Interviewer: The target is a bacterial DUF2442 domain-containing protein, possibly just one domain of it: MTTRAVSVNFDDDAMWVALEDGRTIGVPLAWFPRLLGASAEERAAVEISPFGLHWAGLDEDISLS

The starting design is an antibody Fv: VH: QVQLVQSGAEVKKPGSSVKVSCKASGGIFDDYPINWVRQAPGQGLEWMGGILVIFDTTNYAQKFQGRVTITADKSTSTAYMELSSLRSEDTAVYYCARIDYTNKEYRIAMDVWGQGTTVTVSS VL: QSVLTQPPSASGTPGQRVTISCSGSSSNIGFVAVNWYQQLPGTAPKLLIYDSNKRPSGVPDRFSGSKSGTSASLAISGLQSEDEADYYCAAWDRSLGHDVFGGGIKLTVL

Predicted structure:
């Protein structure tokens, strides 16, 4: 039922979230304006937890549930 | 194969609300954003909003901001769109549709559509 | 008021080639791929072309799409009476942060 993020990678307009069950989901950055406006370095500073994704430097949280 | 089945037609009075359901079968519900598109009689398609189910994150067209609420229930694989403060110009067919975000072509297309739900707003 | 511009109608005769246009901007068609939807009378829209020029399974190869600059085109060769439908272009718009549709074009087969 619950799946976890394993890694996150970015291209110019999307965030690619790899999941524990083997799926990879590409999410448009435009849905997350703080990520869209951030530098590559700021985007890369993500904390991955069982609860989701957190960017302390951007004050952005994305829950997985 | 993924299918989206929507709730039945509704007749509503101005000022009331309507909540349309969109039940997904087949595929993995979490993988797919669900979008809502409406079509007034004789008019074109109008994007209303969508939900990224896995992230429980919504996006709404500015025209509907404040009147539309889109939610999802993973346990029943069902998305919902609620439109409040209904007016006669909200008379339309409301469609749900999914986008497959599992590859680099994530913005490609609403590849599966529900059958549509007719909402008639009249006094 | 649609963000993407399409002529309101087009017509052709069986067997002919018809080209349907869609005009956008650098924030949508000039930035991302274009999709096309076919809507037969009384039915839900159906994906016809994705990623600007690709056909889903079951769509005949007489339907083709292309994109140049901020414009896109849908071509239908060997036109058939069952192609009579409304056709919508669509693209994600960077400024709005969501998908936008053309106003739709009614294709009549004479």
């Amino acid at each position: 039922m619950t799946t976890r993020a394993v890694s996150v990678n970015f291209d110019d307009d999307a965030m690619w979230v790899a999941l524990e069950d083997g799926r990879t989901i590409g999410v448009p950055l435009a849905w997350f304006p703080r990520l869209l406006g951030a530098s590559a370095e700021e985007r890369a500073a993500v904390e991955i937890s069982p609860f989701g994704l957190h960017w302390a430097g951007l004050d952005e949280d994305i829950s997985l549930s | 194969q993924v299918q989206l089945v929507q709730s039945g037609a509704e007749v509503k009075k101005p000022g009331s609300s309507v909540k349309v359901s969109c039940k997904a079968s087949g595929g993995i519900f979490d993988d797919y954003p669900i979008n809502w598109v409406r079509q007034a009689p004789g008019q074109g398609l109008e994007w209303m909003g969508g939900i990224l189910v896995i992230f429980d994150t919504t996006n709404y067209a500015q025209k509907f901001q404040g009147r539309v609420t889109i939610t999802a229930d993973k346990s029943t694989s069902t998305a919902y769109m609620e439109l409040s403060s209904l007016r006669s110009e909200d008379t339309a067919v409301y469609y749900c549709a999914r986008i497959d975000y599992t590859n680099k072509e994530y913005r490609i297309a609403m590849d599966v559509w529900g059958q549509g739900t007719t909402v008639t707003v009249s006094s | 008021q649609s963000v993407l511009t399409q002529p309101p109608s087009a017509s052709g005769t069986p067997g002919q080639r018809v080209t349907i246009s869609c005009s956008g901007s650098s924030s949508n068609i000039g930035f991302v791929a274009v999709n096309w939807y076919q809507q037969l009378p009384g039915t839900a829209p159906k994906l016809l072309i994705y990623d600007s020029n690709k056909r889903p399974s079951g769509v005949p190869d007489r339907f083709s799409g292309s994109k140049s600059g901020t414009s896109a085109s849908l071509a239908i060769s060997g036109l058939q009476s069952e192609d009579e439908a409304d056709y919508y272009c669509a693209a994600w718009d960077r400024s709005l942060g969501h998908d936008v549709f053309g106003g739709g074009i009614k294709l009549t087969v004479l």

How does it sit on the target?

Designer: All the structures and binding changes here are computed predictions, not measurements. Numbering runs sequentially along each chain rather than by an antibody scheme, and binder residues are marked heavy or light.

In CDR-H2, heavy Leu52, Ile54 and Phe55 cover a hydrophobic surface formed by target Ile25, Val27, Trp31, Phe32, Ile62 and Leu64. In CDR-H3, heavy Tyr101 makes a backbone-to-backbone hydrogen bond with target Gly26. Heavy Asp31 forms a salt bridge with target Arg23, and the light chain meets target Asp13 and Ala30. This design is our reference until a variant improves on it.

Interviewer: How do you rate heavy Y101L as a modification?

Designer: Most likely neutral, by the prediction. Tyrosine lies against target Ile25, Gly26 and Pro28, whereas leucine keeps the Ile25 contact and the backbone hydrogen bond to Gly26. That bond needs no ring, which may explain the tolerance. The reference keeps tyrosine.

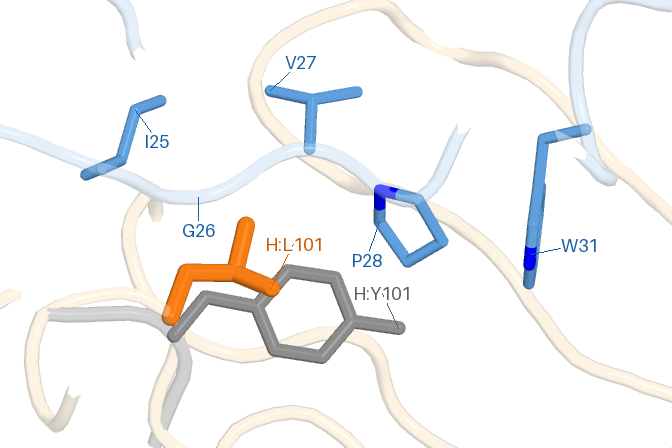
Heavy Y101L near target Ile25, Gly26 and Pro28, with the old side chain gray, the new one orange and target residues blue. Each close-up shows one of several predicted models, with close polar atoms joined by dashes; the description keeps to bonds found in a majority of the models.

Interviewer: Does heavy N103W, in CDR-H3, weaken or strengthen binding?

Designer: Neither; predicted binding is steady. Asparagine only grazes target Trp16, while tryptophan rests on target Thr24. Meanwhile heavy Tyr101 loses its packing against target Gly26 and Pro28, so gains and losses may cancel. The substitution is not kept.

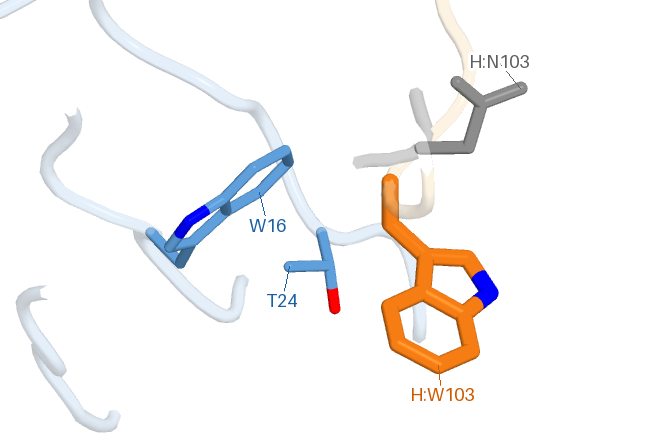
Heavy N103W with target Trp16 and Thr24.

Interviewer: Should I expect heavy Y106T, in the same loop, to boost binding?

Designer: No, expect essentially no change. Tyrosine touches target Asp13, Ala14 and Trp16, and the shorter threonine finds no lasting partner. The ring's contacts apparently contribute little, and the reference stands.

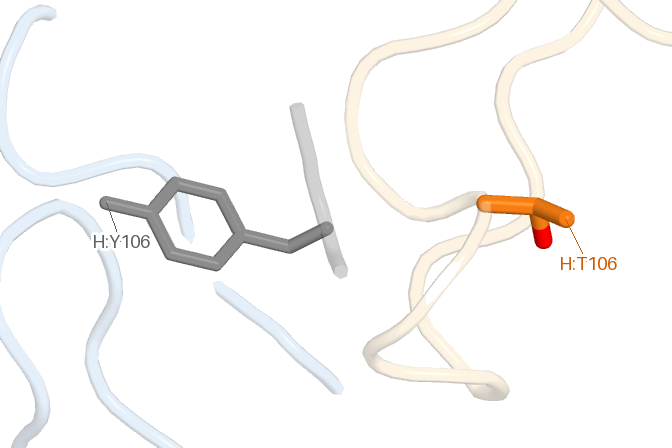
Heavy Y106T, with the old binder laid onto the new pose and no target residue close enough to draw.

Interviewer: Does the heavy T58V/N103D variant bind less well than the reference?

Designer: No, it is predicted to bind about as well. In CDR-H2, valine gives up threonine's faint contact with target Trp31. In CDR-H3, aspartate skims target Trp16 just as asparagine does. Both positions seem peripheral, and neither substitution is carried forward.

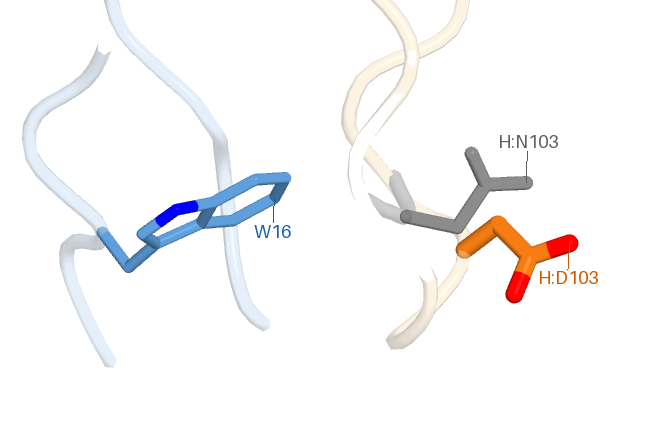
Heavy N103D beside target Trp16.

Interviewer: How would binding shift if the binder took on heavy I108F, in CDR-H3?

Designer: It is predicted to strengthen. Isoleucine has no stable contact with the target, but phenylalanine reaches target Asp13 and Pro28. The larger, flat side chain plausibly fills space that isoleucine leaves open. Next door, heavy Arg107 gains a salt bridge to target Asp11, although heavy Lys74 loses its hydrogen bond to the backbone of target Ser65. This variant becomes the reference.

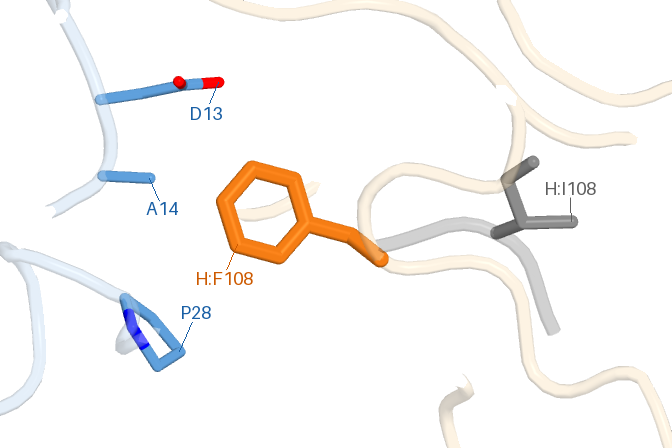
Heavy I108F with target Asp13, Ala14 and Pro28.

Interviewer: What happens if we go with heavy L52P/V53T, in CDR-H2?

Designer: Predicted binding gets weaker. Proline still meets target Trp31, as leucine does, but threonine loses the backbone hydrogen bond that valine makes to target Ser65. Proline also restricts the backbone and could distort the loop. Either substitution may be responsible, and both are set aside.

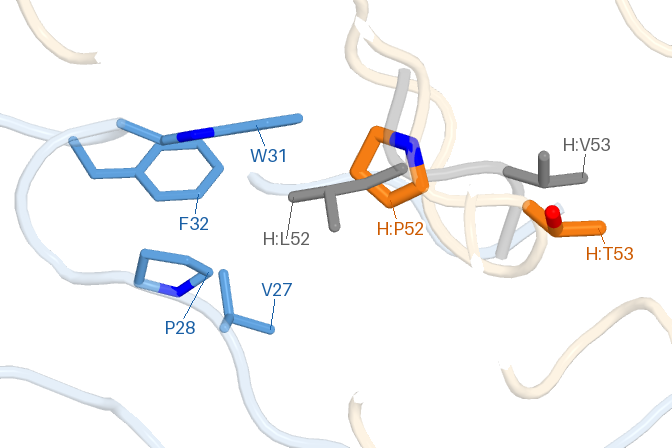
Heavy L52P/V53T near target Val27, Pro28, Trp31 and Phe32.

Interviewer: What is your rating of heavy F55A, also in CDR-H2?

Designer: Harmful, the prediction says. Phenylalanine nestles among target Val17, Ile25, Val27, Ile62 and Leu64, a hydrophobic patch built mostly from strands. Alanine merely brushes target Ile62 and Ser63, and heavy Ile54 loses target Leu64 too. A methyl group probably cannot cover this patch, so phenylalanine stays.

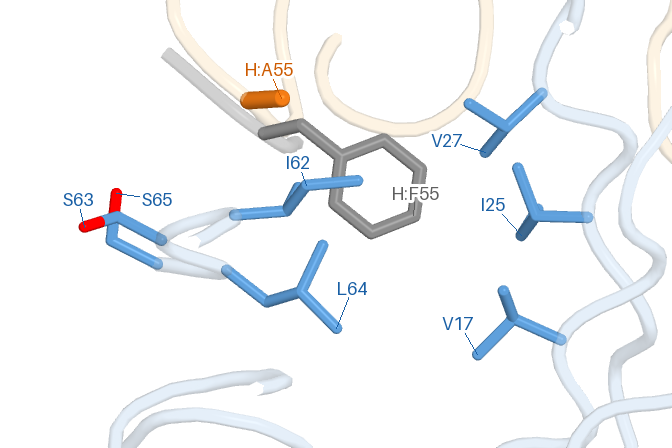
Heavy F55A among target Val17, Ile25, Val27, Ile62 and Leu64.

Interviewer: Does heavy G50Y/L52M, in that same loop, weaken or strengthen binding?

Designer: It weakens predicted binding greatly. In the reference, heavy Gly50 just reaches target Trp31 and heavy Leu52 leans on it. The variant cannot be placed reliably on the target, so there are no new contacts to explain the result. Crowding by tyrosine is only a guess, and the pair is not kept.

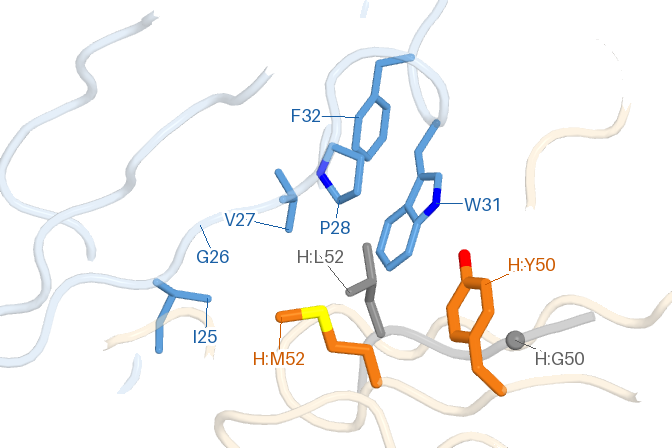
Heavy G50Y/L52M with target Val27, Pro28, Trp31 and Phe32.

Interviewer: Should I expect a boost from heavy I54S, in CDR-H2?

Designer: No, expect a decline. Isoleucine presses against target Ile25 and Leu64. Serine retains the backbone-to-backbone hydrogen bond with target Ser65 but loses that packing, and other hydrogen bonding to Ser65 goes as well. A small polar side chain seems poorly suited to these greasy neighbours, so isoleucine remains.

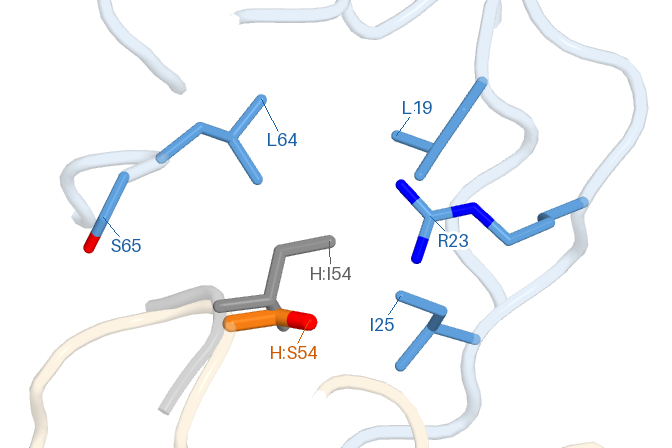
Heavy I54S near target Ile25, Leu64 and Ser65.

Interviewer: Does the variant with light R94D, in CDR-L3, bind less well than the reference?

Designer: Yes, less well in the prediction. Arginine has only a glancing contact with target Leu36, and aspartate is similarly marginal at target Ala30 and Leu36. Light Val32 also loses target Asp13. These contacts explain little, though reversing the charge may be unfavorable against an acidic target. Arginine stays.

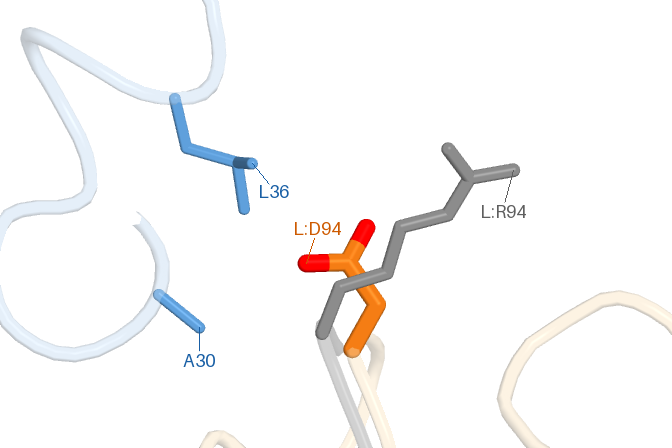
Heavy-chain partner light R94D is shown with target Ala30 and Leu36.

Interviewer: How would binding shift with light W92L, also in CDR-L3?

Designer: It would be expected to strengthen. Tryptophan contacts target Pro28 and the helix residues Ala30 and Trp31, while leucine keeps only Ala30. However, heavy Trp47 in the framework now meets target Trp31, heavy Tyr101 gains target Ile25, and heavy Phe108 trades target Asp13 for Ala14. Less bulk here may let the heavy chain settle more snugly. Light W92L joins heavy I108F in the reference.

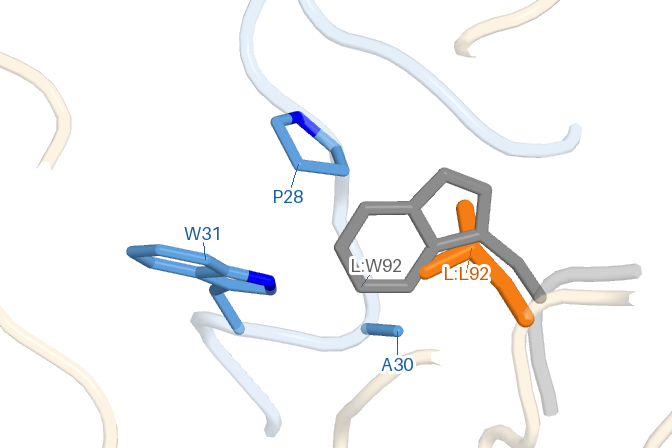
Light W92L beside target Pro28, Ala30 and Trp31.

Interviewer: What happens if we go with heavy Y101L on this reference?

Designer: Nothing really; computed binding is roughly unchanged. Leucine sheds tyrosine's packing against target Ile25, Gly26 and Pro28 but preserves the backbone hydrogen bond to Gly26. Again the ring looks dispensable, and the reference is unaltered.

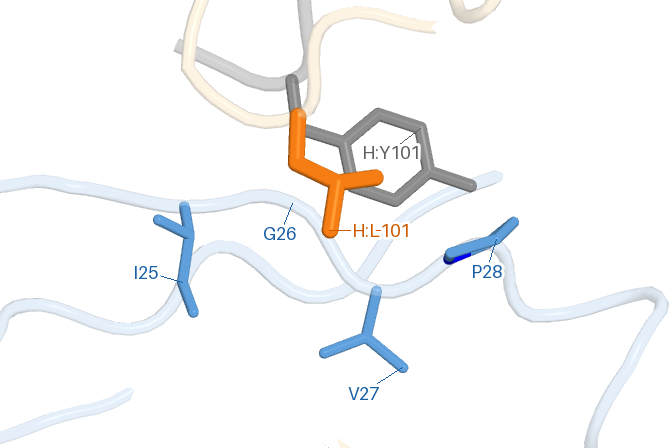
Heavy Y101L alongside target Ile25, Gly26, Val27 and Pro28.

Interviewer: How do you rate heavy G50Y/L52M now that light Leu92 is present?

Designer: Most likely harmful, as modelled. Tyrosine lies against target Trp31, which glycine scarcely reaches, and methionine contacts target Val27 and Trp31 where leucine contacts Trp31 and Phe32. But heavy Trp47 and Asn59 lose target Trp31, and heavy Thr57 loses target Phe32. The added bulk may displace useful neighbours, though neither substitution can be blamed alone. The pair is left out.

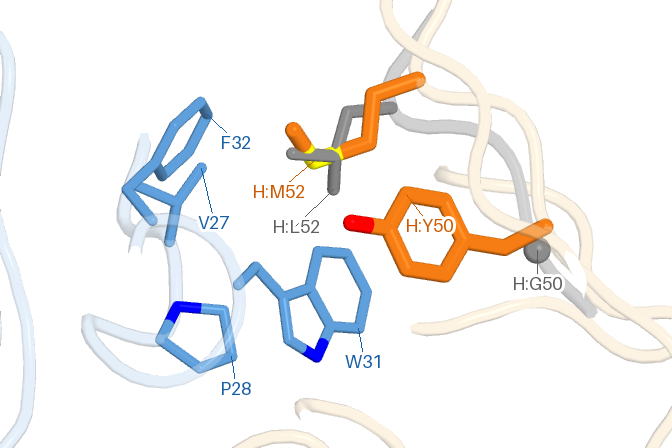
Heavy G50Y/L52M near target Val27, Pro28, Trp31 and Phe32.

Interviewer: Does heavy N59S, in CDR-H2, weaken or strengthen binding?

Designer: It weakens the predicted binding. Serine touches target Trp31, as asparagine does, yet heavy Trp47 loses that residue, heavy Leu52 loses target Phe32, and heavy Tyr101 loses target Ile25. The shorter side chain may loosen the surrounding fit. Asparagine is retained.

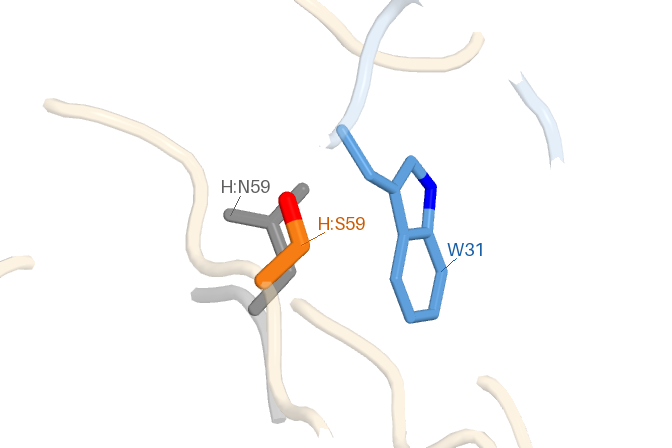
Heavy N59S beside target Trp31.

Interviewer: Should I expect light F31R, in CDR-L1, to boost binding?

Designer: No, expect it to stay about level. Phenylalanine rests against target Asp13 and Leu36, while arginine only skirts Asp13 and forms no salt bridge. Placing opposite charges near each other does not ensure that they pair. The reference keeps phenylalanine.

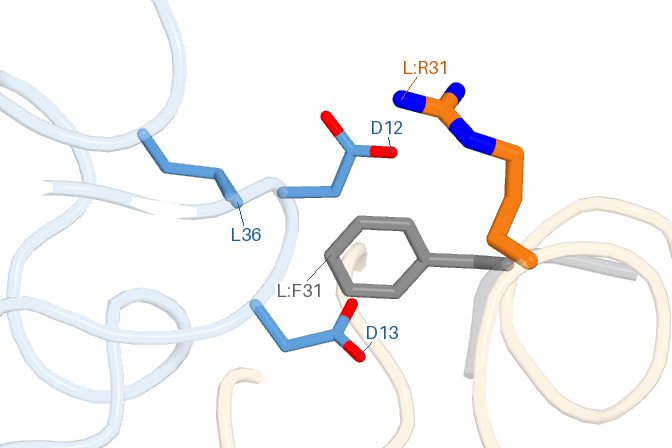
Light F31R with target Asp12, Asp13 and Leu36.

Interviewer: Does the variant with heavy R107L, in CDR-H3, bind less well than the reference?

Designer: No, about as well by the prediction. Arginine forms salt bridges with target Asp11 and Asp13, whereas leucine settles against target Trp16 and Gly26. Heavy Lys104 takes up a salt bridge to target Asp11, which together with the new packing may compensate. Arginine remains.

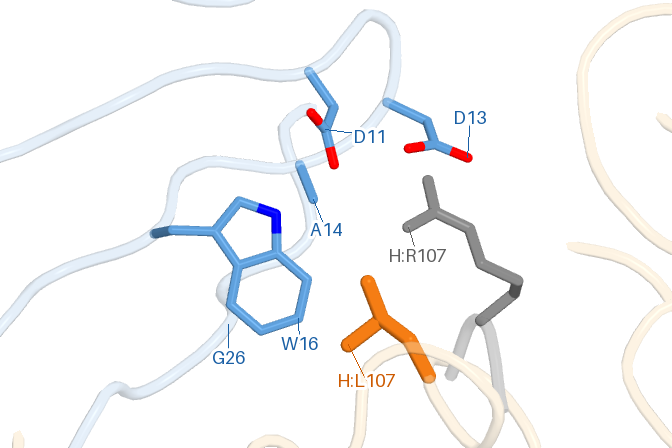
Heavy R107L among target Asp11, Asp13, Trp16 and Gly26.

Interviewer: How would binding shift if the binder took on heavy P33L/L52I, spanning CDR-H1 and CDR-H2?

Designer: It is predicted to strengthen greatly. Proline makes no persistent target contact, but the leucine replacing it reaches target Pro28 and Trp31. Heavy Ile52 keeps target Trp31 and Phe32 and adds Val27, which heavy Tyr101 also gains. Fuller coverage of this nonpolar surface plausibly outweighs losses such as the hydrogen bond from heavy Val53 to target Ser65. The credit belongs to the pair, and both enter the reference.

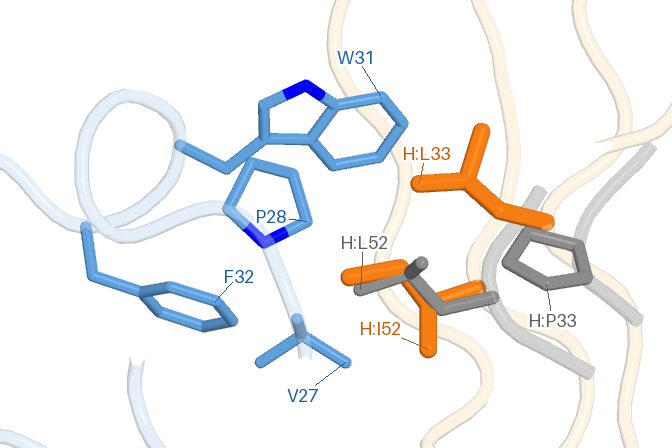
Heavy P33L/L52I with target Val27, Pro28, Trp31 and Phe32.

Interviewer: What happens to binding if we go with heavy Y101G?

Designer: Very little, as predicted binding is about the same. Glycine gives up tyrosine's contacts with target Ile25 and Val27, but the backbone hydrogen bond to target Gly26 survives. As with leucine, this suggests that the side chain matters little here. The substitution is not adopted.

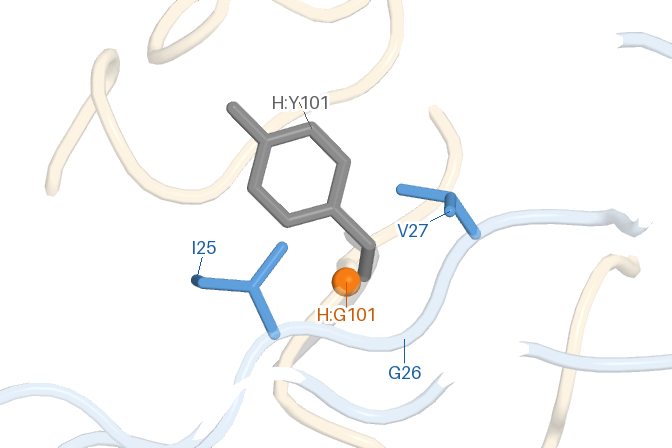
Heavy Y101G beside target Ile25, Gly26 and Val27.

Interviewer: Which design is best overall?

Designer: The one carrying heavy P33L/L52I/I108F and light W92L. It is predicted to bind far better than the start, and its interface is modelled with confidence. Its sequence is: VH: QVQLVQSGAEVKKPGSSVKVSCKASGGIFDDYLINWVRQAPGQGLEWMGGIIVIFDTTNYAQKFQGRVTITADKSTSTAYMELSSLRSEDTAVYYCARIDYTNKEYRFAMDVWGQGTTVTVSS VL: QSVLTQPPSASGTPGQRVTISCSGSSSNIGFVAVNWYQQLPGTAPKLLIYDSNKRPSGVPDRFSGSKSGTSASLAISGLQSEDEADYYCAALDRSLGHDVFGGGIKLTVL

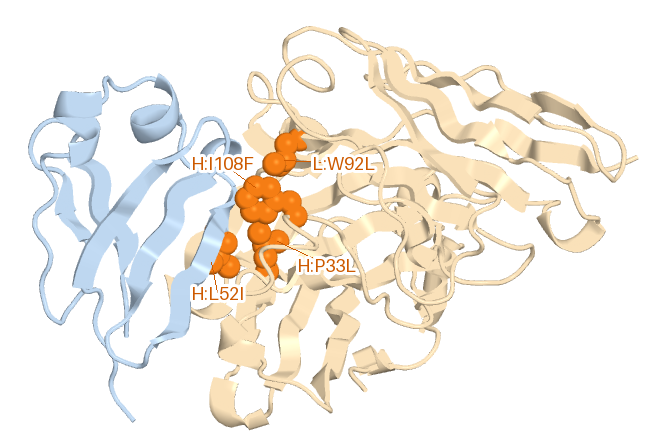
The whole final complex, with the target pale blue, the binder pale orange and side chains that differ from the start as orange spheres.

Interviewer: So what does this target want from a binder?

Designer: The predictions favor well-fitted hydrophobic coverage. The patch around target Ile25, Val27, Ile62 and Leu64 suits substantial nonpolar side chains, here heavy Ile54 and Phe55. Around target Pro28, Trp31 and Phe32, the favored arrangement is aliphatic heavy Leu33 and Ile52 together, an aromatic ring at heavy 108, asparagine over serine at heavy 59, and leucine over tryptophan at light 92.

Heavy 101 keeps its backbone bond to target Gly26 with every side chain tried, and heavy 103, 106 and 107 and light 31 also tolerate the substitutions seen. Salt bridges join heavy Asp30 and Asp31 to target Arg23, but their worth is untested.

The predictions argue against shrinking heavy 54 or 55, putting aspartate at light 94, and introducing heavy L52P/V53T or G50Y/L52M. They favor extra bulk where it appears to reach uncovered target surface without pushing its neighbours out of contact.